Interviewer: What is the target, and where does the binder sit?

Designer: It is an archaeal methionine--tRNA ligase. A 71-residue minibinder lies against strands and loops where arginines flank hydrophobic side chains. All structures and binding effects here are computed, not measured.

Interviewer: The target sequence is: MTVSMEDFKKLDLRVGLVVKAERVKGSDRLLRLSVDFGGVRKQVLTGLAQLYPPEHFIGRHLVFITNLEPRKIRGELSEAMLLTAVESEERVVPVIPETPVKPGTPIY

The starting binder is: SEEEERLVEELAEEALRRRDASEGGEYSDDDVAADVAEKFLGTISPQLMIDVLKKNGVKEEFITLMFFYFQ

Predicted starting complex, target first:
């Protein structure tokens, strides 16, 4: 199955800088990230708490899709989604730019 | 297995009752899928959880999206 360039262009992929990370109370799996996209902050939920402590994410430049419809999970709003490389349930690796770029930089 | 299916079914039924009792959608199908995933992901197969939730009227799109959040 292939996708068109027209469909690919609909995705708003950006670099975000994680400025805060916490475990979600009542969940063994969810982290709440506060992510800077160049003057716009978004809250992001990700299910990586069993693989990484929250501190792992703080200060990292990571890749997000920023134009998914927001979803509310356990009363917490998620406004973007972290992109990861998934080899297995035990090996889920966040995607990063080769070198840091400004928060909010678009990805094509 | 029959035991795994029964465990998922019990949690799903409890979560669905909570959804049905919630006012203004404060506890939704997303939360049903999240609670099942939180409890069983890594110990019970994702496909079994999907099958049980679908049988109980939770749309597959909510279930698969939740797996992306709980990667």
């Amino acid at each position: 199955m292939t996708v068109s360039m027209e469909d690919f262009k609909k995705l708003d992929l950006r670099v975000g800088l994680v400025v805060k990370a916490e475990r979600v109370k009542g969940s063994d799996r969810l982290l709440r990230l506060s992510v800077d996209f160049g003057g716009v902050r978004k809250q992001v939920l990700t299910g990586l708490a069993q693989l990484y402590p929250p501190e792992h994410f703080i200060g990292r430049h990571l890749v997000f899709i920023t134009n998914l419809e927001p979803r509310k999970i356990r009363g917490e709003l998620s406004e973007a989604m972290l992109l990861t490389a998934v080899e297995s349930e035990e090996r889920v690796v966040p995607v990063i730019p080769e070198t840091p770029v400004k928060p909010g930089t678009p990805i094509y | 297995s029959e035991e795994e299916e029964r465990l998922v079914e019990e949690l799903a039924e409890e979560a669905l009752r909570r959804r049905d009792a919630s006012e203004g959608g404060e506890y939704s199908d997303d939360d049903v899928a999240a609670d099942v995933a939180e409890k069983f992901l890594g110990t019970i197969s994702p496909q079994l959880m999907i099958d049980v939730l679908k049988k109980n009227g939770v749309k597959e799109e909510f279930i698969t999206l939740m797996f992306f959040y709980f990667q």

What comes of isoleucine in place of the binder's Tyr69?

Designer: The tyrosine rests against target Leu45, Ile73, Ser78 and Met81, with a backbone hydrogen bond to Gly47. Predicted affinity rises, and this variant becomes the incumbent, the design that further changes build on. Isoleucine keeps only the Gly47 bond and the Ile73 contact, so a compact side chain may simply fit more comfortably.

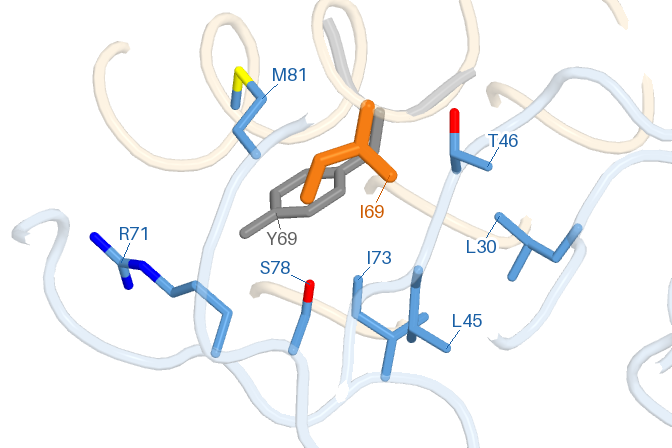
Isoleucine in place of Tyr69 near target Leu45, Ile73 and Met81, with the old side chain gray, the new orange and target residues blue. Each close-up shows one of several predicted models, with close polar atoms joined by dashes; the text goes by what most predictions agree on, which may be fewer bonds.

Interviewer: And phenylalanine in place of Ala37, with alanine in place of Phe62?

Designer: Ala37 grazes target Arg29, while Phe62 leans on target Arg71. Computed binding goes up sharply, and both changes are kept. Neither new residue makes much contact, but binder Glu61 gains a salt bridge to Arg71, despite nearing target Glu69. Removing the ring may allow that pairing, though neither change is tested alone.

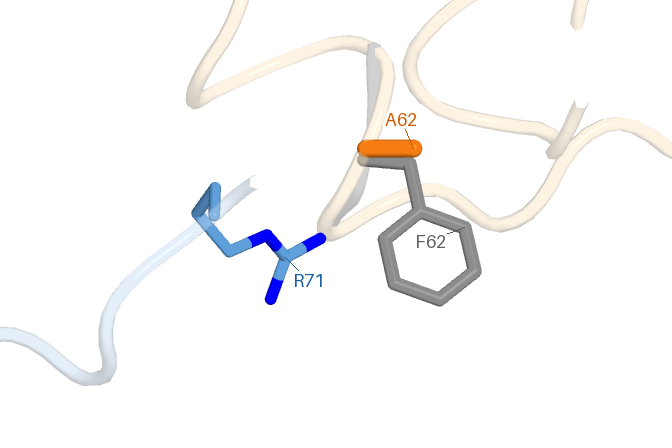
Alanine in place of Phe62, beside target Arg71.

Interviewer: What about asparagine in place of Phe70?

Designer: The ring lies against target Arg29 and Leu30. This variant underperforms in silico and is set aside. Asparagine hardly reaches either, probably leaving their nonpolar surfaces poorly covered.

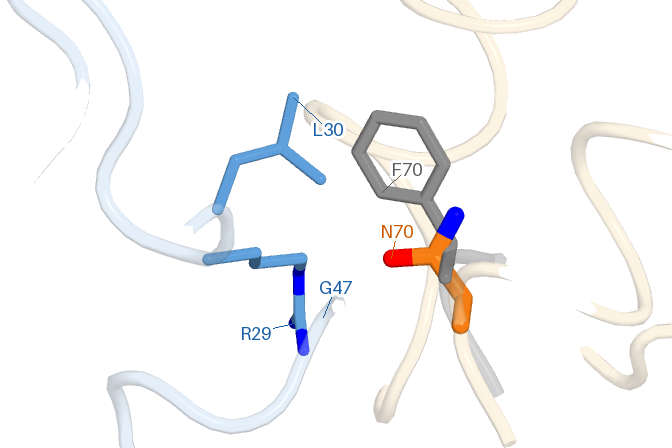
Asparagine in place of Phe70, with target Arg29, Leu30 and Gly47.

Interviewer: How does glutamine in place of Glu38 fare?

Designer: Glu38 hydrogen-bonds to a target loop at Ser27, Asp28 and Arg29. Predicted affinity falls, so glutamate stays. Glutamine holds Ser27 and Arg29 but loses the bond to Asp28's backbone. A negative charge may suit this loop, even with acidic Asp28 nearby.

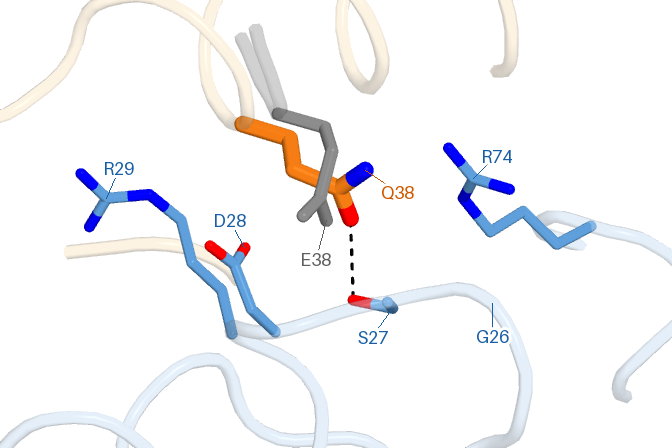
Glutamine in place of Glu38, with target Ser27, Asp28 and Arg29.

Interviewer: And histidine in place of Met66?

Designer: Methionine sits against target Ile73. The change is computed to be strongly unfavorable and is dropped. Histidine still touches Ile73, but binder Ile69 no longer does. A rigid, polar ring plausibly disturbs packing that flexible methionine accommodates.

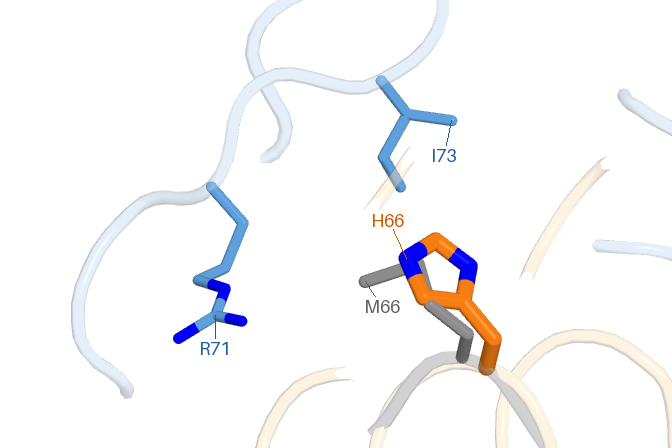
Histidine in place of Met66, near target Arg71 and Ile73.

Interviewer: What of methionine in place of Glu61, plus tryptophan in place of Ile69?

Designer: Glu61 pairs with target Arg71, and Ile69 contacts target Ile73 and Gly47. Computed binding goes down steeply, so the incumbent stands. Tryptophan reaches more of the target, including Leu45 and Met81, while methionine gives up the salt bridge. Lost charge, crowding or both could be responsible.

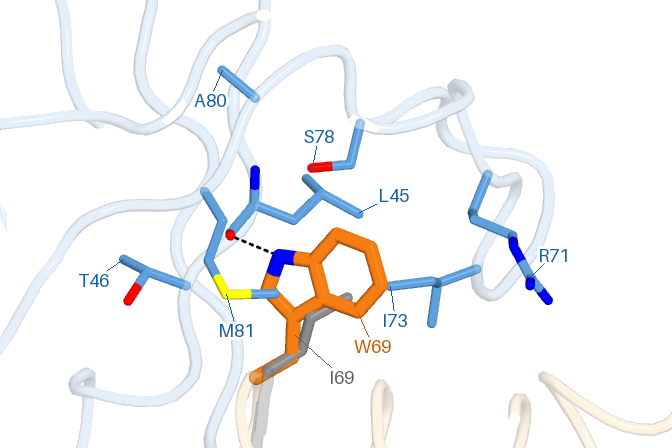
Tryptophan in place of Ile69, among target Leu45, Arg71, Ile73 and Met81.

Interviewer: And valine in place of Met66, with phenylalanine in place of Ile69?

Designer: Both existing residues touch target Ile73. The pair underperforms the incumbent in silico. Valine scarcely reaches Ile73, while phenylalanine spreads across target Arg71, Ile73, Ser78 and Met81. Valine may be too short or the ring too bulky; their effects cannot be separated.

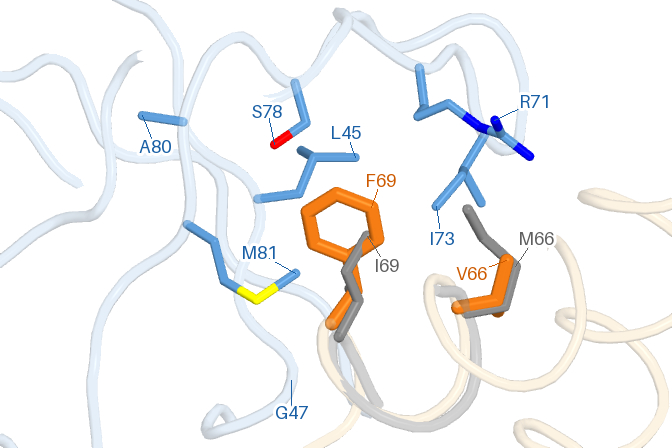
Phenylalanine in place of Ile69 and valine in place of Met66, near target Arg71, Ile73 and Met81.

Interviewer: What does asparagine in place of Glu38 do?

Designer: Glutamate nestles against target Ser27 and Arg29 and bonds to Asp28's backbone. Predicted affinity falls, and the change is discarded. Asparagine retains hydrogen bonds to Ser27 and Arg29 but loses the packing and the Asp28 bond. As with glutamine, the missing charge is a likely cause.

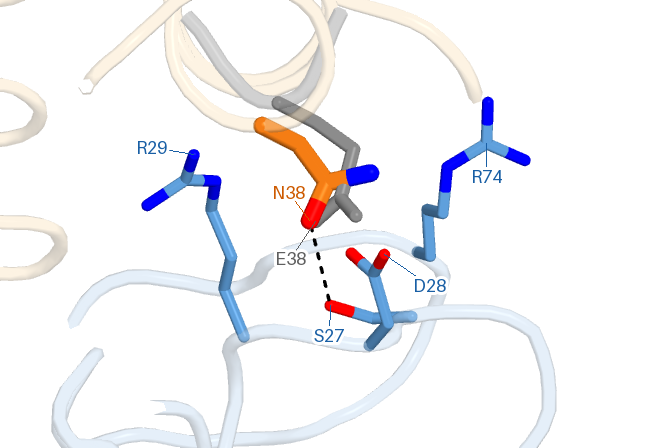
Asparagine in place of Glu38, with target Ser27, Asp28 and Arg29.

Interviewer: How about valine in place of Ile69?

Designer: Isoleucine meets target Ile73 and bonds through its backbone to Gly47. Computed binding is about level, and isoleucine stays. Valine preserves both interactions, suggesting that either compact, branched side chain suffices.

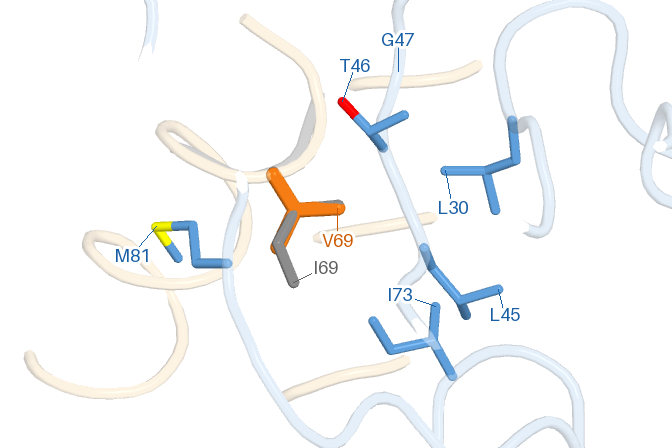
Valine in place of Ile69, near target Gly47, Ile73 and Met81.

Interviewer: And proline in place of Thr43?

Designer: This binder loop residue has no lasting contact with the target. Predicted affinity is essentially unchanged, so threonine remains. Proline makes no stable contact either, and the loop apparently tolerates its rigidity.

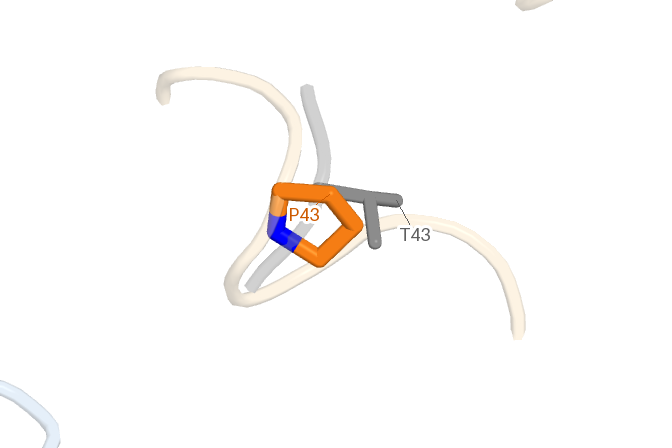
Proline in place of Thr43, with no target residue near enough to draw.

Interviewer: What happens with phenylalanine in place of Ala34?

Designer: Alanine just brushes target Ile73. The change is computed to be unfavorable and is left out. The ring contacts target Leu30, Ile73 and Arg74, but binder Ile69 loses Ile73 and binder Phe70 loses Leu30. It seems to compete with them for space.

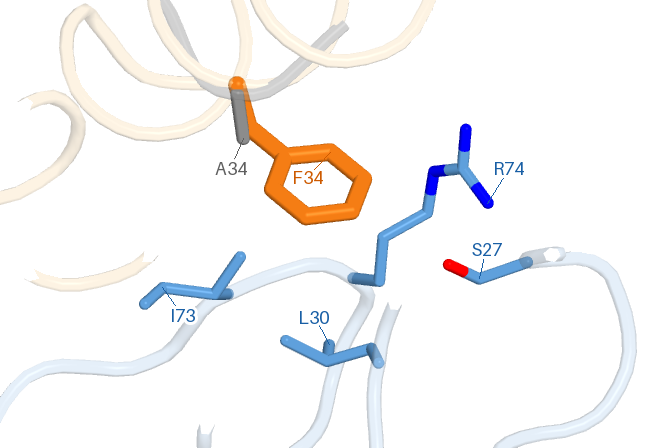
Phenylalanine in place of Ala34, with target Leu30, Ile73 and Arg74.

Interviewer: And tyrosine in place of Leu65?

Designer: Leucine rests on target Arg71. The variant outperforms in silico and becomes the incumbent. Tyrosine keeps that contact, adds target Leu68 and Met81, and hydrogen-bonds to Glu69's backbone. Its ring and hydroxyl probably suit a patch offering both nonpolar surface and a polar partner.

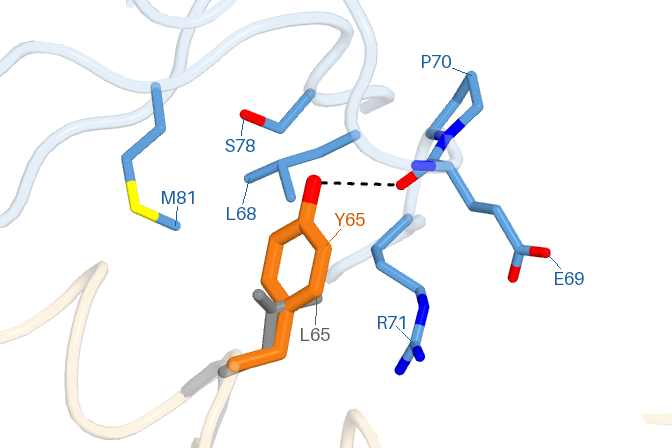
Tyrosine in place of Leu65, among target Leu68, Glu69, Arg71 and Met81.

Interviewer: What about tyrosine in place of Asp30, alongside glutamine in place of Glu61?

Designer: Both acids form salt bridges with target Arg71. Computed binding goes down, so both stay. Tyrosine hydrogen-bonds to Arg71 and glutamine only skims it, while binder Tyr65 loses target Leu68 and Glu69. Neutral partners appear to hold the arginine less well, though each change's share is unknown.

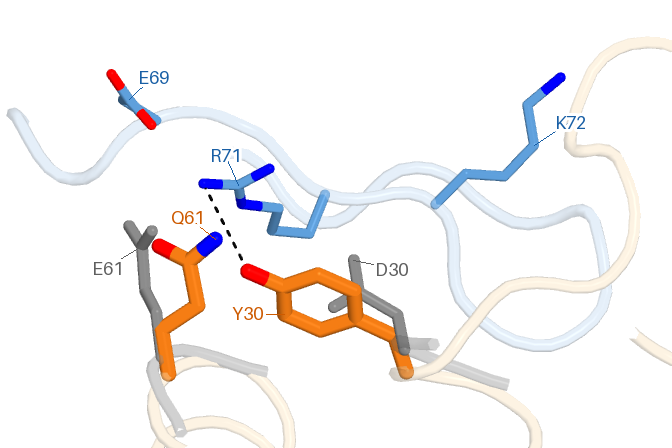
Tyrosine in place of Asp30 and glutamine in place of Glu61, near target Glu69, Arg71 and Lys72.

Interviewer: And proline in place of Asp31?

Designer: Aspartate hydrogen-bonds to the backbone of target Arg74. Predicted affinity falls a long way, leaving the incumbent intact. Proline has no lasting target contact, and binder Tyr65 again loses Leu68 and Glu69. The missing bond probably matters, and proline may also distort the helix.

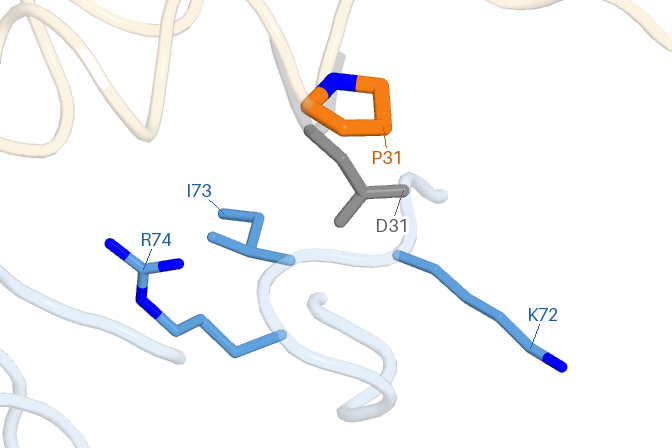
Proline in place of Asp31, with target Lys72, Ile73 and Arg74.

Interviewer: How does aspartate in place of Glu38 compare?

Designer: Glutamate engages the target loop from Ser27 to Arg29. The change is computed to be roughly neutral and is not carried forward. Aspartate bonds to Ser27 and the backbones of Asp28 and Arg29, and pairs with target Arg74. Given the two amide variants, charge seems more important than length.

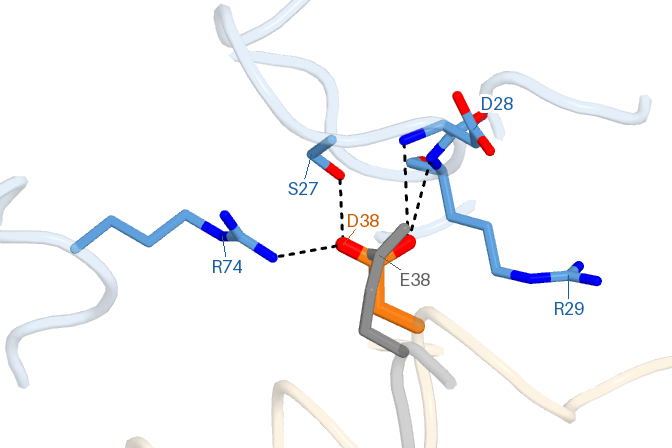
Aspartate in place of Glu38, with target Ser27, Asp28, Arg29 and Arg74.

Interviewer: And arginine in place of Asp30?

Designer: Aspartate lies against target Arg71 in a salt bridge. In silico, this variant underperforms the incumbent by a wide margin. The new arginine bonds to target Lys72's backbone but puts positive charge beside Arg71, and binder Tyr65 loses Leu68 and Glu69. Trading attraction for repulsion is the likely cost.

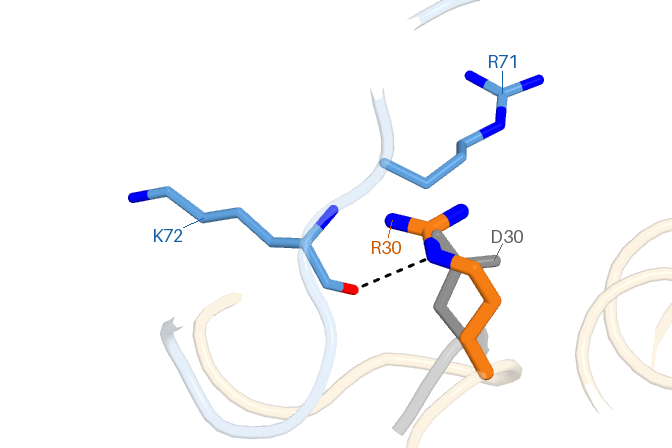
Arginine in place of Asp30, beside target Arg71 and Lys72.

Interviewer: Which design comes out best overall?

Designer: The one with phenylalanine in place of Ala37, alanine in place of Phe62, tyrosine in place of Leu65 and isoleucine in place of Tyr69. It far outperforms the start in silico, and its interface is predicted with confidence.

Its sequence is: SEEEERLVEELAEEALRRRDASEGGEYSDDDVAADVFEKFLGTISPQLMIDVLKKNGVKEEAITYMFFIFQ

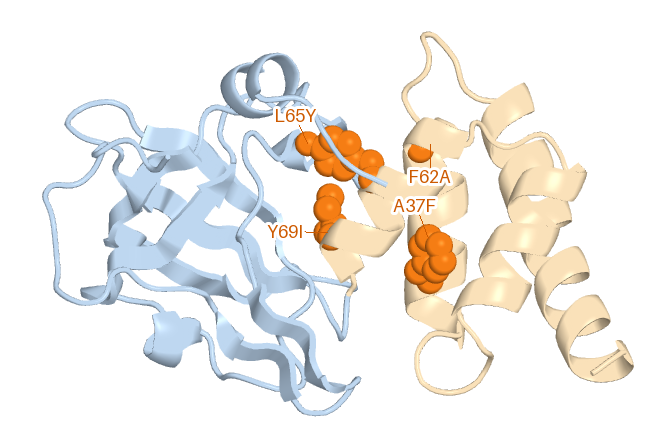
The final complex, with the target pale blue, the binder pale orange and side chains that differ from the start as orange spheres.

Interviewer: So what does this target want from a binder?

Designer: The predictions favor acids around a closely fitted hydrophobic patch. Binder Asp30 and Glu61 pair with target Arg71, while Asp31 and Asp35 engage target Arg74, though Asp35 is never varied. Either acid serves at binder position 38, facing the target's Ser27 loop.

For packing, they favor binder Met66 and a compact, branched residue at 69 against target Ile73, Phe70 over target Arg29 and Leu30, and Tyr65 reaching target Leu68, Glu69 and Met81. Alanine at binder position 62 is supported only together with Phe37.

On the binder, they argue against neutralizing or reversing the tested acids, proline at 31, histidine at 66, asparagine at 70, and aromatic rings at 34 or 69, where touching more of the target does not bring higher predicted affinity.